# Designing a nanobody against a Granulibacter bethesdensis transcriptional regulatory protein

The target, a transcriptional regulatory protein from Granulibacter bethesdensis or possibly one domain of it: MHQYEPYPISIPARTSETMTMLDVTADICPMTFVRTRIALDKLPSGALLSVLTAGDEASRNVPQSAAALGHEIIAIEHPQPGQTRILIRRQ

The starting nanobody, our binder, numbered sequentially along its chain: QVQLQESGGGLVQPGGSLRLSCAASGDFFGVYPMGWYRQAPGHQRELVAVKRGISSTRYTESVKGRFTISRDNARKMVYLQMNSLKPEDTAVYYCNAESPYIGSPPGDKDDYWGQGTQVTVSS

Computed backbone of the complex, before any changes:
Amino acid sequence: MHQYEPYPISIPARTSETMTMLDVTADICPMTFVRTRIALDKLPSGALLSVLTAGDEASRNVPQSAAALGHEIIAIEHPQPGQTRILIRRQ
Amino acid sequence: QVQLQESGGGLVQPGGSLRLSCAASGDFFGVYPMGWYRQAPGHQRELVAVKRGISSTRYTESVKGRFTISRDNARKMVYLQMNSLKPEDTAVYYCNAESPYIGSPPGDKDDYWGQGTQVTVSS
Repeated sequence: MHQYEPYPISIPARTSETMTMLDVTADICPMTFVRTRIALDKLPSGALLSVLTAGDEASRNVPQSAAALGHEIIAIEHPQPGQTRILIRRQ
Repeated sequence: QVQLQESGGGLVQPGGSLRLSCAASGDFFGVYPMGWYRQAPGHQRELVAVKRGISSTRYTESVKGRFTISRDNARKMVYLQMNSLKPEDTAVYYCNAESPYIGSPPGDKDDYWGQGTQVTVSS
């Protein structure tokens, strides 16, 4: 039986899956998503990419654009003020 | 930030079909996993179906093969096609936008819910 609460979104710290890390905090749009897409394209289907962004524009644009391409947004975190980490599953 | 409105519920005979619709408004619709839940009187609300990406779809066991969730991001719509309906499918059906945000405040609220649409399967 399923539940409406416990989805795997909340357990990335416990995952045994290989995770690729990408830091685009020094980039400006559109390069932030360009680099994210390149990283996603290099991954096999089902693999995880963690993207660290800085600033409001990238924190909105990266997850929106990845979702528009069909990738799954697993989780979005704010590890520090002004930074956003987006966990993406390559579709 | 996201508002959800269900429609398409009604009274149907066993074996019949209904298509539920959920119209969403607000920004960032495509980022949210979208799903349908249902609640019968005296029971807990239960997941029916959720769609998290193009290929990431999950159904509760009792509806597999009978129900299909789909979404149209351009129109900000989510659908639930319900075939081969049974009396035990009678419930209020709710559209849900699941928040992908983890931890405190900047993620805003947990989930967004519609007001529900009644589905009654009765001879």

Every structure and binding effect here comes from computer prediction, and none from measurement.

## The CDR1 and CDR3 loops

Does leucine in place of the binder's Gly30 cost us anything in binding to the target?

Prediction: No, it gains binding. The starting design has no reliable pose, whereas this one settles with Leu30, in CDR1, against Ala68 on a target helix. Leucine probably offers that small methyl group a nonpolar partner, which glycine cannot. This design becomes the template, the best so far and the basis for further edits.

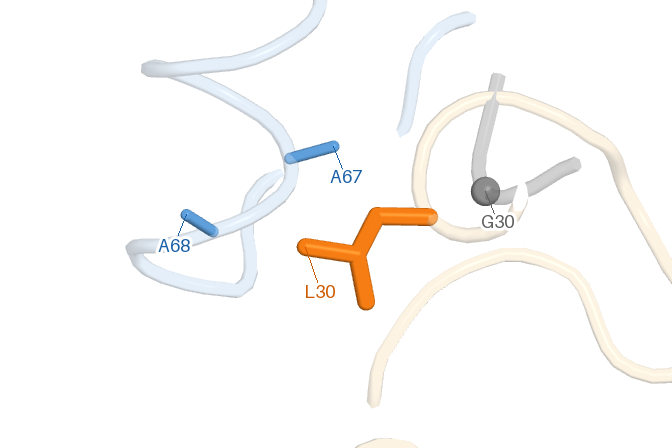
Leucine (orange, new) in place of Gly30 (gray, old), near target Ala67 and Ala68 (blue). Here and below, any dashes link polar atoms that lie close in one sampled model; the text counts only contacts that most of the models share.

Does leucine in place of Pro100, in the binder's CDR3, weaken the interaction?

Prediction: Yes, severely. Pro100 rests on Ile76 of a target strand, and their backbones share a hydrogen bond. With leucine, the binder finds no dependable placement. Proline's ring may hold the loop in shape for that pairing, so we keep it.

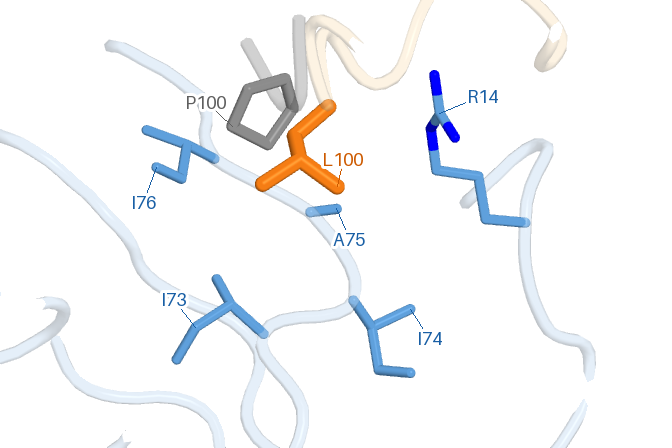
Leucine in place of Pro100, with target Ile73, Ile74, Ala75 and Ile76.

Would swapping the template for a design with aspartate in place of Leu30 improve our hit?

Prediction: No, a major setback. The binder's contact with target Ala68 gives way to an uncertain pose. A carboxylate is costly to strip of water, and a nonpolar patch would offer little in return. Leu30 stays.

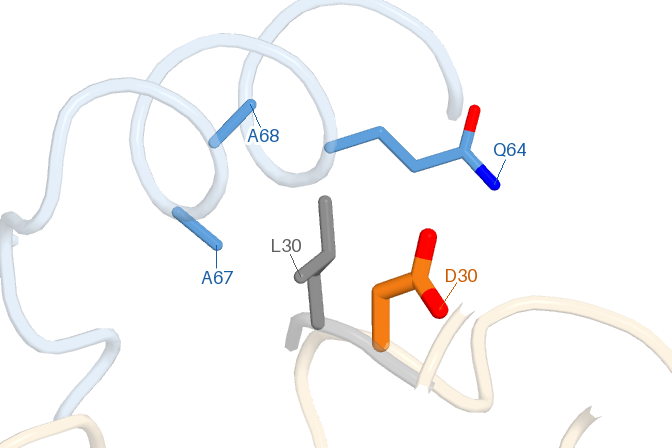
Aspartate in place of Leu30, with target Gln64, Ala67 and Ala68.

Would a binder with glutamate in place of Pro100 bind better or worse than the template?

Prediction: Far worse. Proline's packing and backbone bond at target Ile76 give way to no clear pose at all. Glutamate removes the ring and brings charge to a hydrophobic spot, and either could be responsible. The template stands.

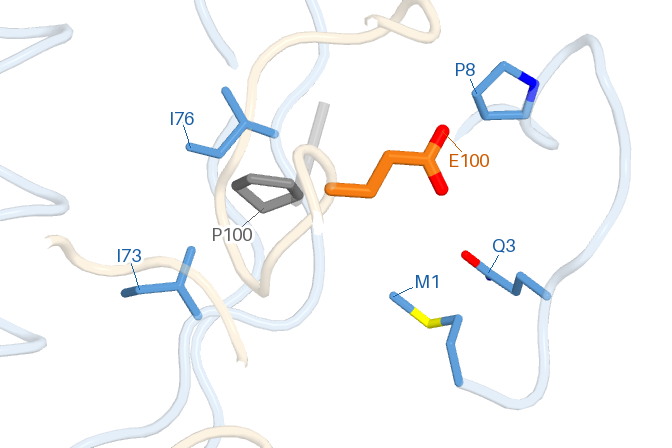
Glutamate in place of Pro100, laid onto the template's pose, with target Pro8, Ile73 and Ile76.

## CDR2 alongside CDR3

Does a binder with arginine in place of Ser56, arginine in place of Glu98 and tyrosine in place of Asp110 cost us any binding?

Prediction: No, it gains binding. In CDR2, Ser56 only grazes target Glu72, while Arg56 hydrogen-bonds to the backbone of target Arg90 and lies along target Arg89 despite their like charges. In CDR3, position 98 goes from no lasting contact to brushing target Tyr4 and Pro6, and position 110 has no stable partner before or after. The pose shifts, and the binder's Pro100 gains target Ile73.

Shedding acidic side chains may suit a surface that carries its own glutamates, but we cannot credit any single edit. All three enter the template.

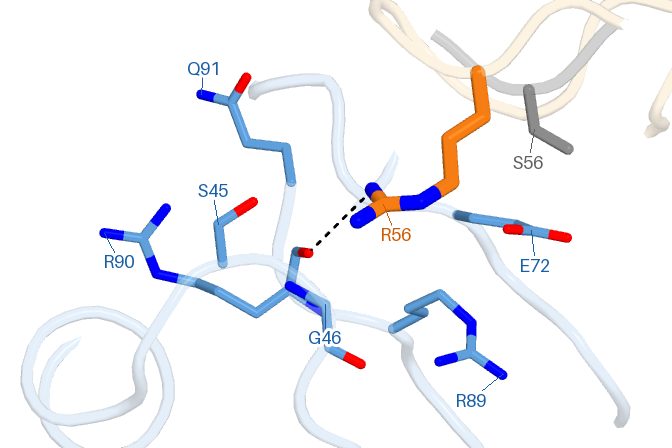
Arginine in place of Ser56, with target Glu72, Arg89, Arg90 and Gln91.

On this template, does leucine in place of Pro100 weaken the interaction?

Prediction: Yes, it weakens it. Leucine preserves the backbone bond to target Ile76 and the packing on target Ile73 and Ala75, but no longer packs on Ile76 itself. The binder's Arg56 trades target Arg89 for a salt bridge with target Glu72, and its Tyr101 reaches target His78. Meanwhile, the binder's Ile54 loses its backbone bond to target Gly70 and its contact with target Gln91.

Since even a hydrophobic replacement falls short, proline's shape seems to matter. We retain it.

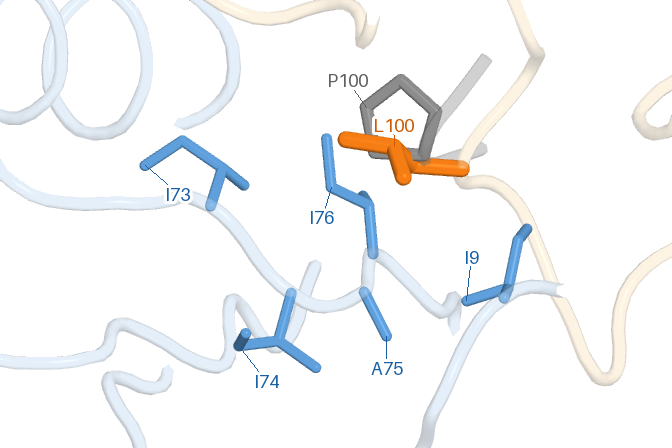
Leucine in place of Pro100, with target Ile9, Ile73, Ala75 and Ile76.

Would a design with phenylalanine in place of Gly53, in the binder's CDR2, improve our hit?

Prediction: No, a large setback. Glycine skims target Gly70, His71 and Glu72, and with phenylalanine the pose becomes unreliable. There may be no room for a ring, or the loop may need a backbone bend that glycine makes easily. Gly53 stays.

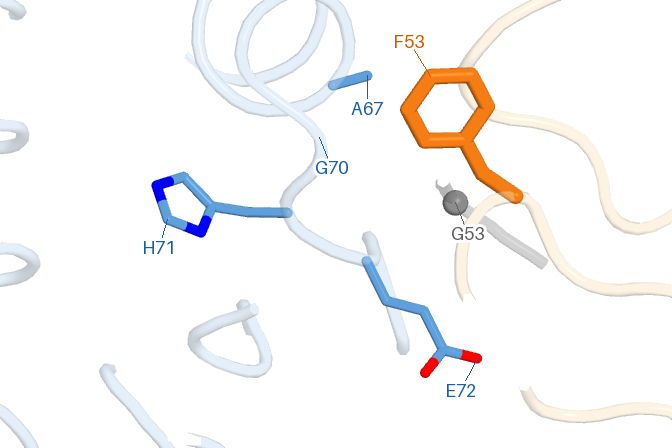
Phenylalanine in place of Gly53, with target Gly70, His71 and Glu72.

Would a binder with tyrosine in place of Pro106, in CDR3, bind better or worse than the template?

Prediction: Better. Proline makes no lasting contact, while tyrosine just reaches target His78. Elsewhere, the binder's Arg58 gains a salt bridge with target Glu5. So light a touch hardly explains the gain, and the benefit may be indirect. Tyr106 joins the template.

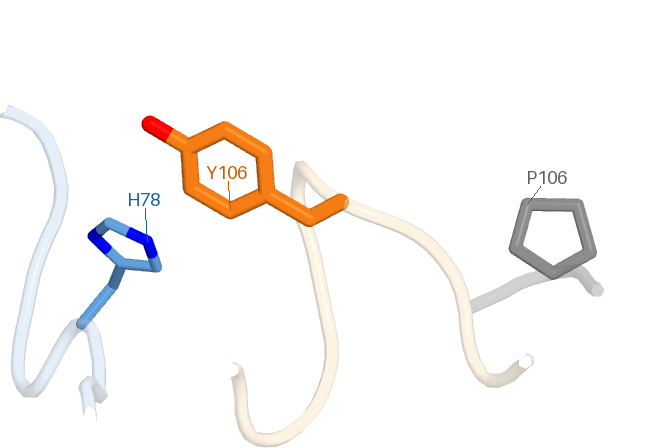
Tyrosine in place of Pro106, with the old binder laid onto the new pose, beside target His78.

Do asparagine in place of Ile54, lysine in place of Ile102 and arginine in place of Ser104 together cost the binder anything?

Prediction: Yes, binding is lost. Asn54 keeps its packing and backbone bond at target Gly70 but lets go of target Gln91. Lys102 keeps target Ala75 and the backbone bond to target Ile76, and adds packing on target Glu77. Arg104, like serine, only brushes target His78.

The pose moves, parting the binder's Arg58 from target Glu5 and its Arg98 from target Tyr7. Giving up the nonpolar isoleucines may hurt, though the edits cannot be judged separately. None is kept.

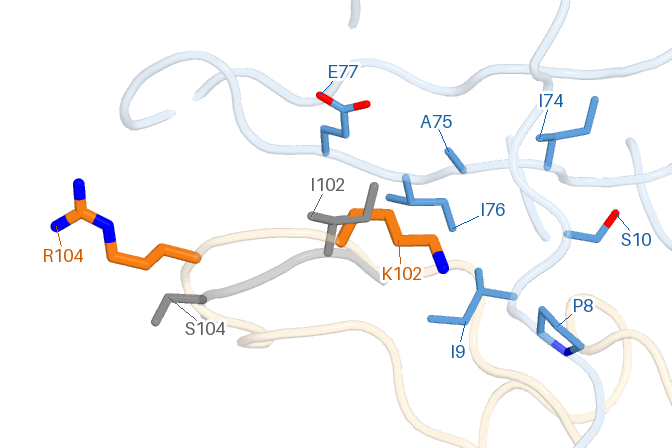
Lysine in place of Ile102 and arginine in place of Ser104, with target Pro8, Ala75, Ile76 and Glu77.

Does aspartate in place of Ser99, in the binder's CDR3, weaken the interaction?

Prediction: Yes, greatly. Serine makes only glancing contact with target Pro8, yet aspartate leaves the binder without a settled pose. That contact explains little, and perhaps the loop cannot accommodate a larger, charged group here. Ser99 remains.

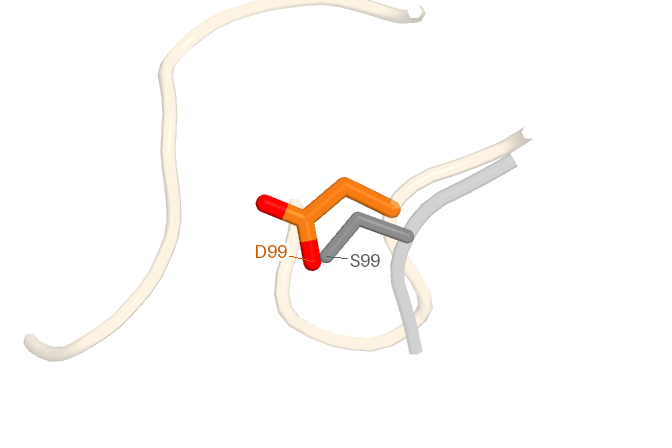
Aspartate in place of Ser99, laid onto the template's pose, with no target residue near enough to draw.

Would a design with phenylalanine in place of Val50, in the binder's CDR2, improve our hit?

Prediction: No, a setback. Valine sits against target Glu5, whereas phenylalanine leans on target Tyr7. The binder's Tyr37 gains target Pro6, and its Arg52 packs against and hydrogen-bonds to target Tyr7, but its Arg58 loses the salt bridge to target Glu5. The new contacts apparently fail to repay a weaker hold on that glutamate, so we keep valine.

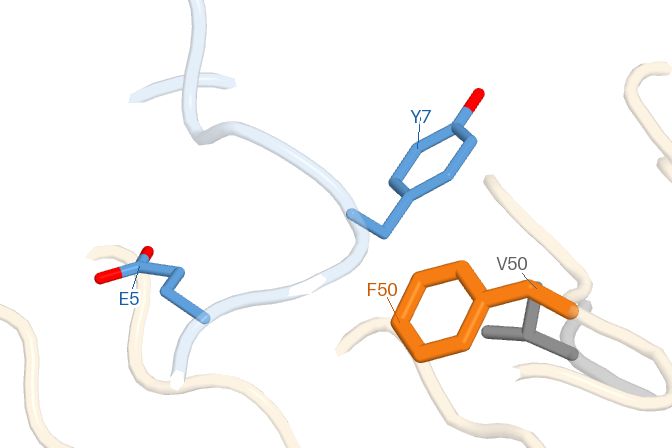
Phenylalanine in place of Val50, with target Glu5 and Tyr7.

## Along CDR3 and across to CDR1

Would a binder with tyrosine in place of Pro105 bind better or worse than the template?

Prediction: Better. Proline only grazes target His78, while tyrosine packs against it, as a broad aromatic ring is suited to do. Other contacts follow: the binder's Tyr106 with target Ile76, its Pro100 with target Ala75, and its framework Arg45 with target Tyr4. This design becomes the template.

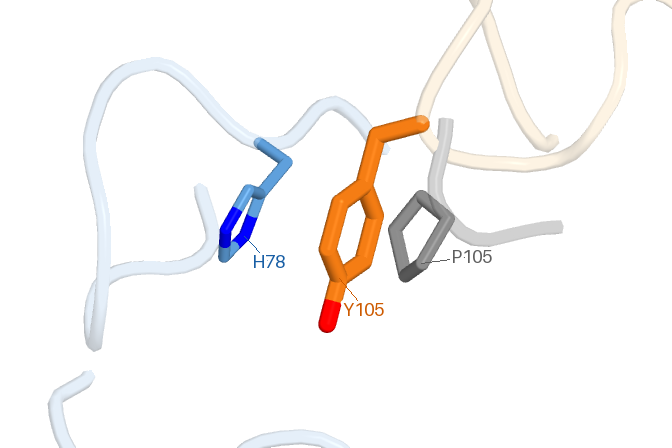
Tyrosine in place of Pro105, with target His78.

Does glycine in place of Leu30, restoring the binder's original residue, cost us anything?

Prediction: No cost; binding holds about level. Packing on target Ala68 gives way to a faint touch on target Ala67. Leucine helped when the pose was unsettled, but the rest of the interface now seems able to manage without it. With nothing gained, the template keeps Leu30.

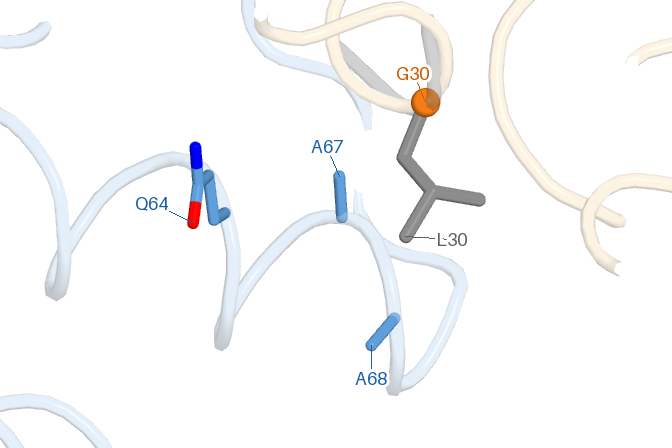
Glycine in place of Leu30, with target Gln64, Ala67 and Ala68.

Does arginine in place of Lys109, in the binder's CDR3, weaken the interaction?

Prediction: Yes, sharply. The charge is the same, and neither residue holds a steady contact with the target. Yet the pose shifts: the binder's framework residues Tyr37 and Arg45 leave target Tyr4, and Tyr37 loses its hydrogen bond to the backbone of target Glu5. Local contacts do not explain why. Lysine stays.

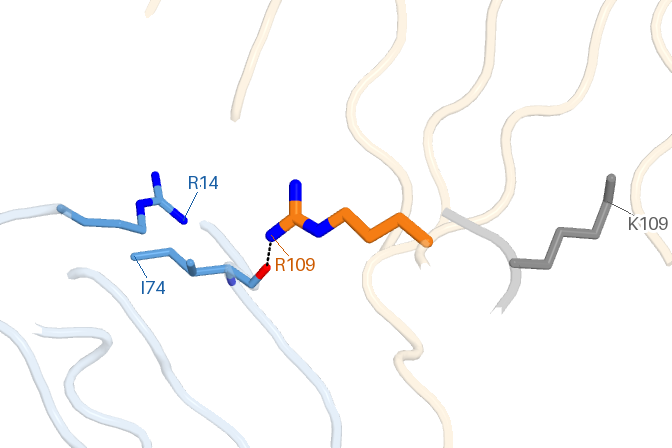
Arginine in place of Lys109, with target Arg14 and Ile74.

Would a design with arginine in place of the binder's Ser99 improve our hit?

Prediction: No, a severe setback. Serine's light touch on target Pro8 again gives way to an unresolved pose. Because both charge signs fare badly, the likelier problem is size, or charge of any kind. We keep serine.

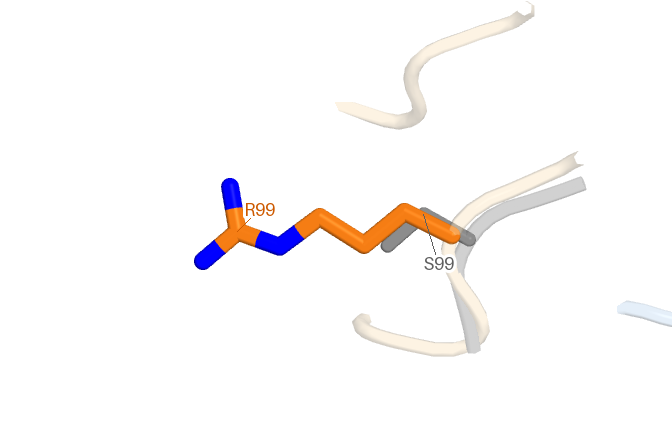
Arginine in place of Ser99, with no target residue near enough to draw.

Would a binder with isoleucine in place of Leu30 bind better or worse than the template?

Prediction: Neither; about the same. Isoleucine keeps target Ala68 and spreads onto target Gln64 and Ala67, while the binder's Pro100 loses target Ala75. As with glycine, the amount of contact with this helix now seems to matter little. The template is unchanged.

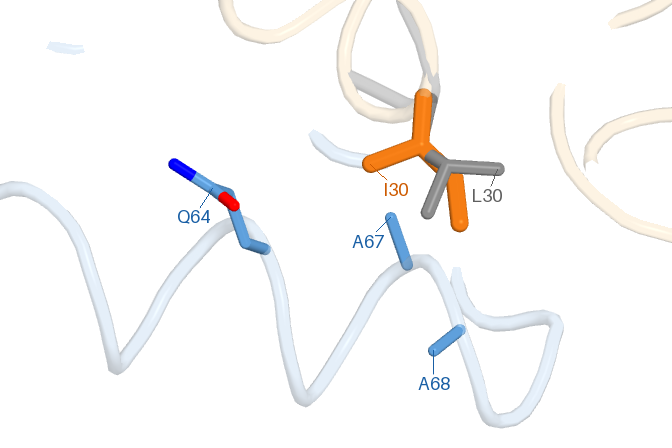
Isoleucine in place of Leu30, with target Gln64, Ala67 and Ala68.

Does serine in place of the binder's Tyr105 cost us any binding?

Prediction: Yes, binding is lost. Serine has no lasting contact where tyrosine packs on target His78, presumably because it is too short. The binder's Tyr106 also leaves target Ile76, its Arg45 leaves target Tyr4, and its Tyr37 loses the bond to target Glu5's backbone. Tyr105 stays.

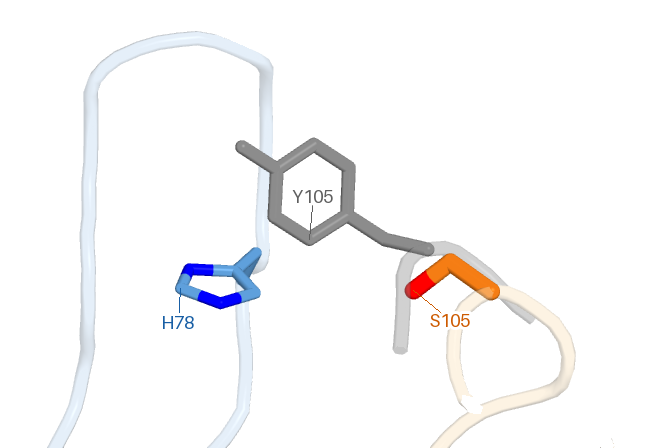
Serine in place of Tyr105, with target His78.

Does valine in place of the binder's Tyr105 weaken the interaction?

Prediction: Yes, it weakens it. Valine merely skims target His78. The binder's Tyr106 gains a hydrogen bond to that histidine but stops packing on target Ile76 and Glu77, and its Asp111 loses a hydrogen bond to target Tyr7. With proline, serine and valine all trailing tyrosine, reach and ring surface appear more useful than nonpolar character alone. We keep tyrosine.

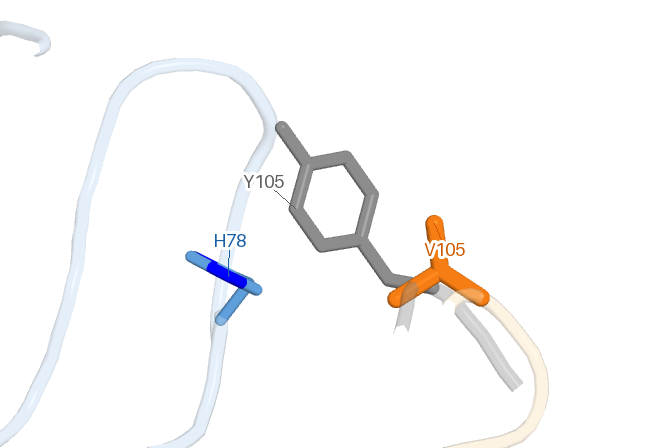
Valine in place of Tyr105, with target His78.

Would a binder with phenylalanine in place of Arg98, valine in place of Ile102 and glutamine in place of Tyr110 improve our hit?

Prediction: No, a large setback. Arg98 packs on target Glu5 and Tyr7 and hydrogen-bonds to the backbone of target Glu5 and Pro6. Phenylalanine, with no side-chain donor, keeps only Tyr7. Val102 retains the backbone bond to target Ile76 but trades target Pro8, Ile9 and Ala75 for Glu77. Gln110 gives up tyrosine's packing on target Tyr7.

The binder's Leu47 also loses its backbone bond to target Gln3, and both it and Val50 leave target Glu5. A looser grip on the target's N-terminal stretch is a plausible cause, though no single edit can be blamed. None is carried forward.

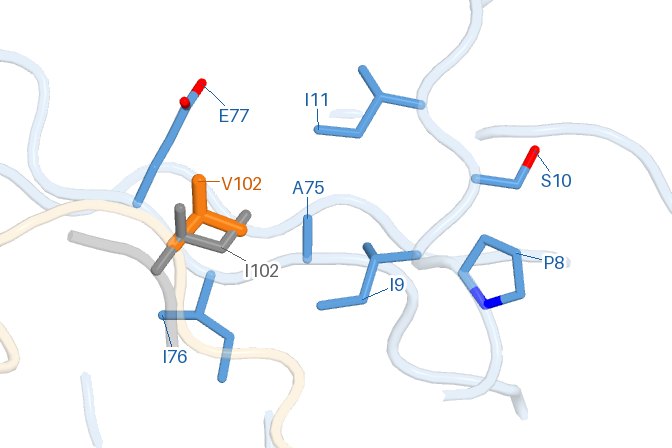
Valine in place of Ile102, with target Pro8, Ile9, Ala75, Ile76 and Glu77.

## The whole interface

The best design carries Leu30, Arg56, Arg98, Tyr105, Tyr106 and Tyr110. It has a confident modelled interface and is predicted to bind far better than the start.

Its sequence: QVQLQESGGGLVQPGGSLRLSCAASGDFFLVYPMGWYRQAPGHQRELVAVKRGISRTRYTESVKGRFTISRDNARKMVYLQMNSLKPEDTAVYYCNARSPYIGSYYGDKYDYWGQGTQVTVSS

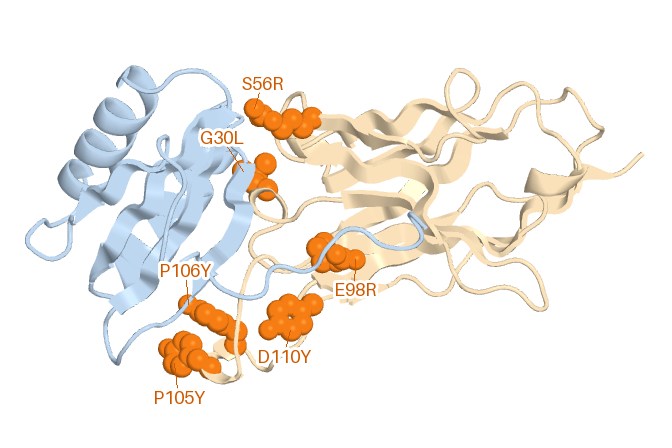
The final complex, with the target pale blue, the binder pale orange and side chains that differ from the start as orange spheres.

What does this target want from a binder? Along its strand from Ile73 to Ile76 and the adjoining His78, the predictions favor backbone pairing supported by nonpolar and aromatic side chains. The binder's Pro100 and Ile102 both bond to target Ile76's backbone, while its Tyr105 and Tyr106 cover target His78. Proline at 100 and the tyrosines each have support from single edits.

At the target's N-terminal stretch, the favored design surrounds Glu5 with the binder's Arg52, Arg58, Arg98 and compact Val50. The binder's Tyr37, Arg45 and Trp113 meet target Tyr4, and its Tyr110 and Asp111 meet target Tyr7. Its Ile54 and Arg56 hold the region around target Gly70 and Arg90, and its Phe28, Leu30 and Val31 lie on the target's helix. Most of these roles are read from the model and are not tested individually.

The predictions favor keeping the binder's Gly53 and Ser99 small and leaving Lys109 alone. They disfavor aspartate at 30, a bulky ring at 50, leucine or glutamate at 100, and small side chains at 105.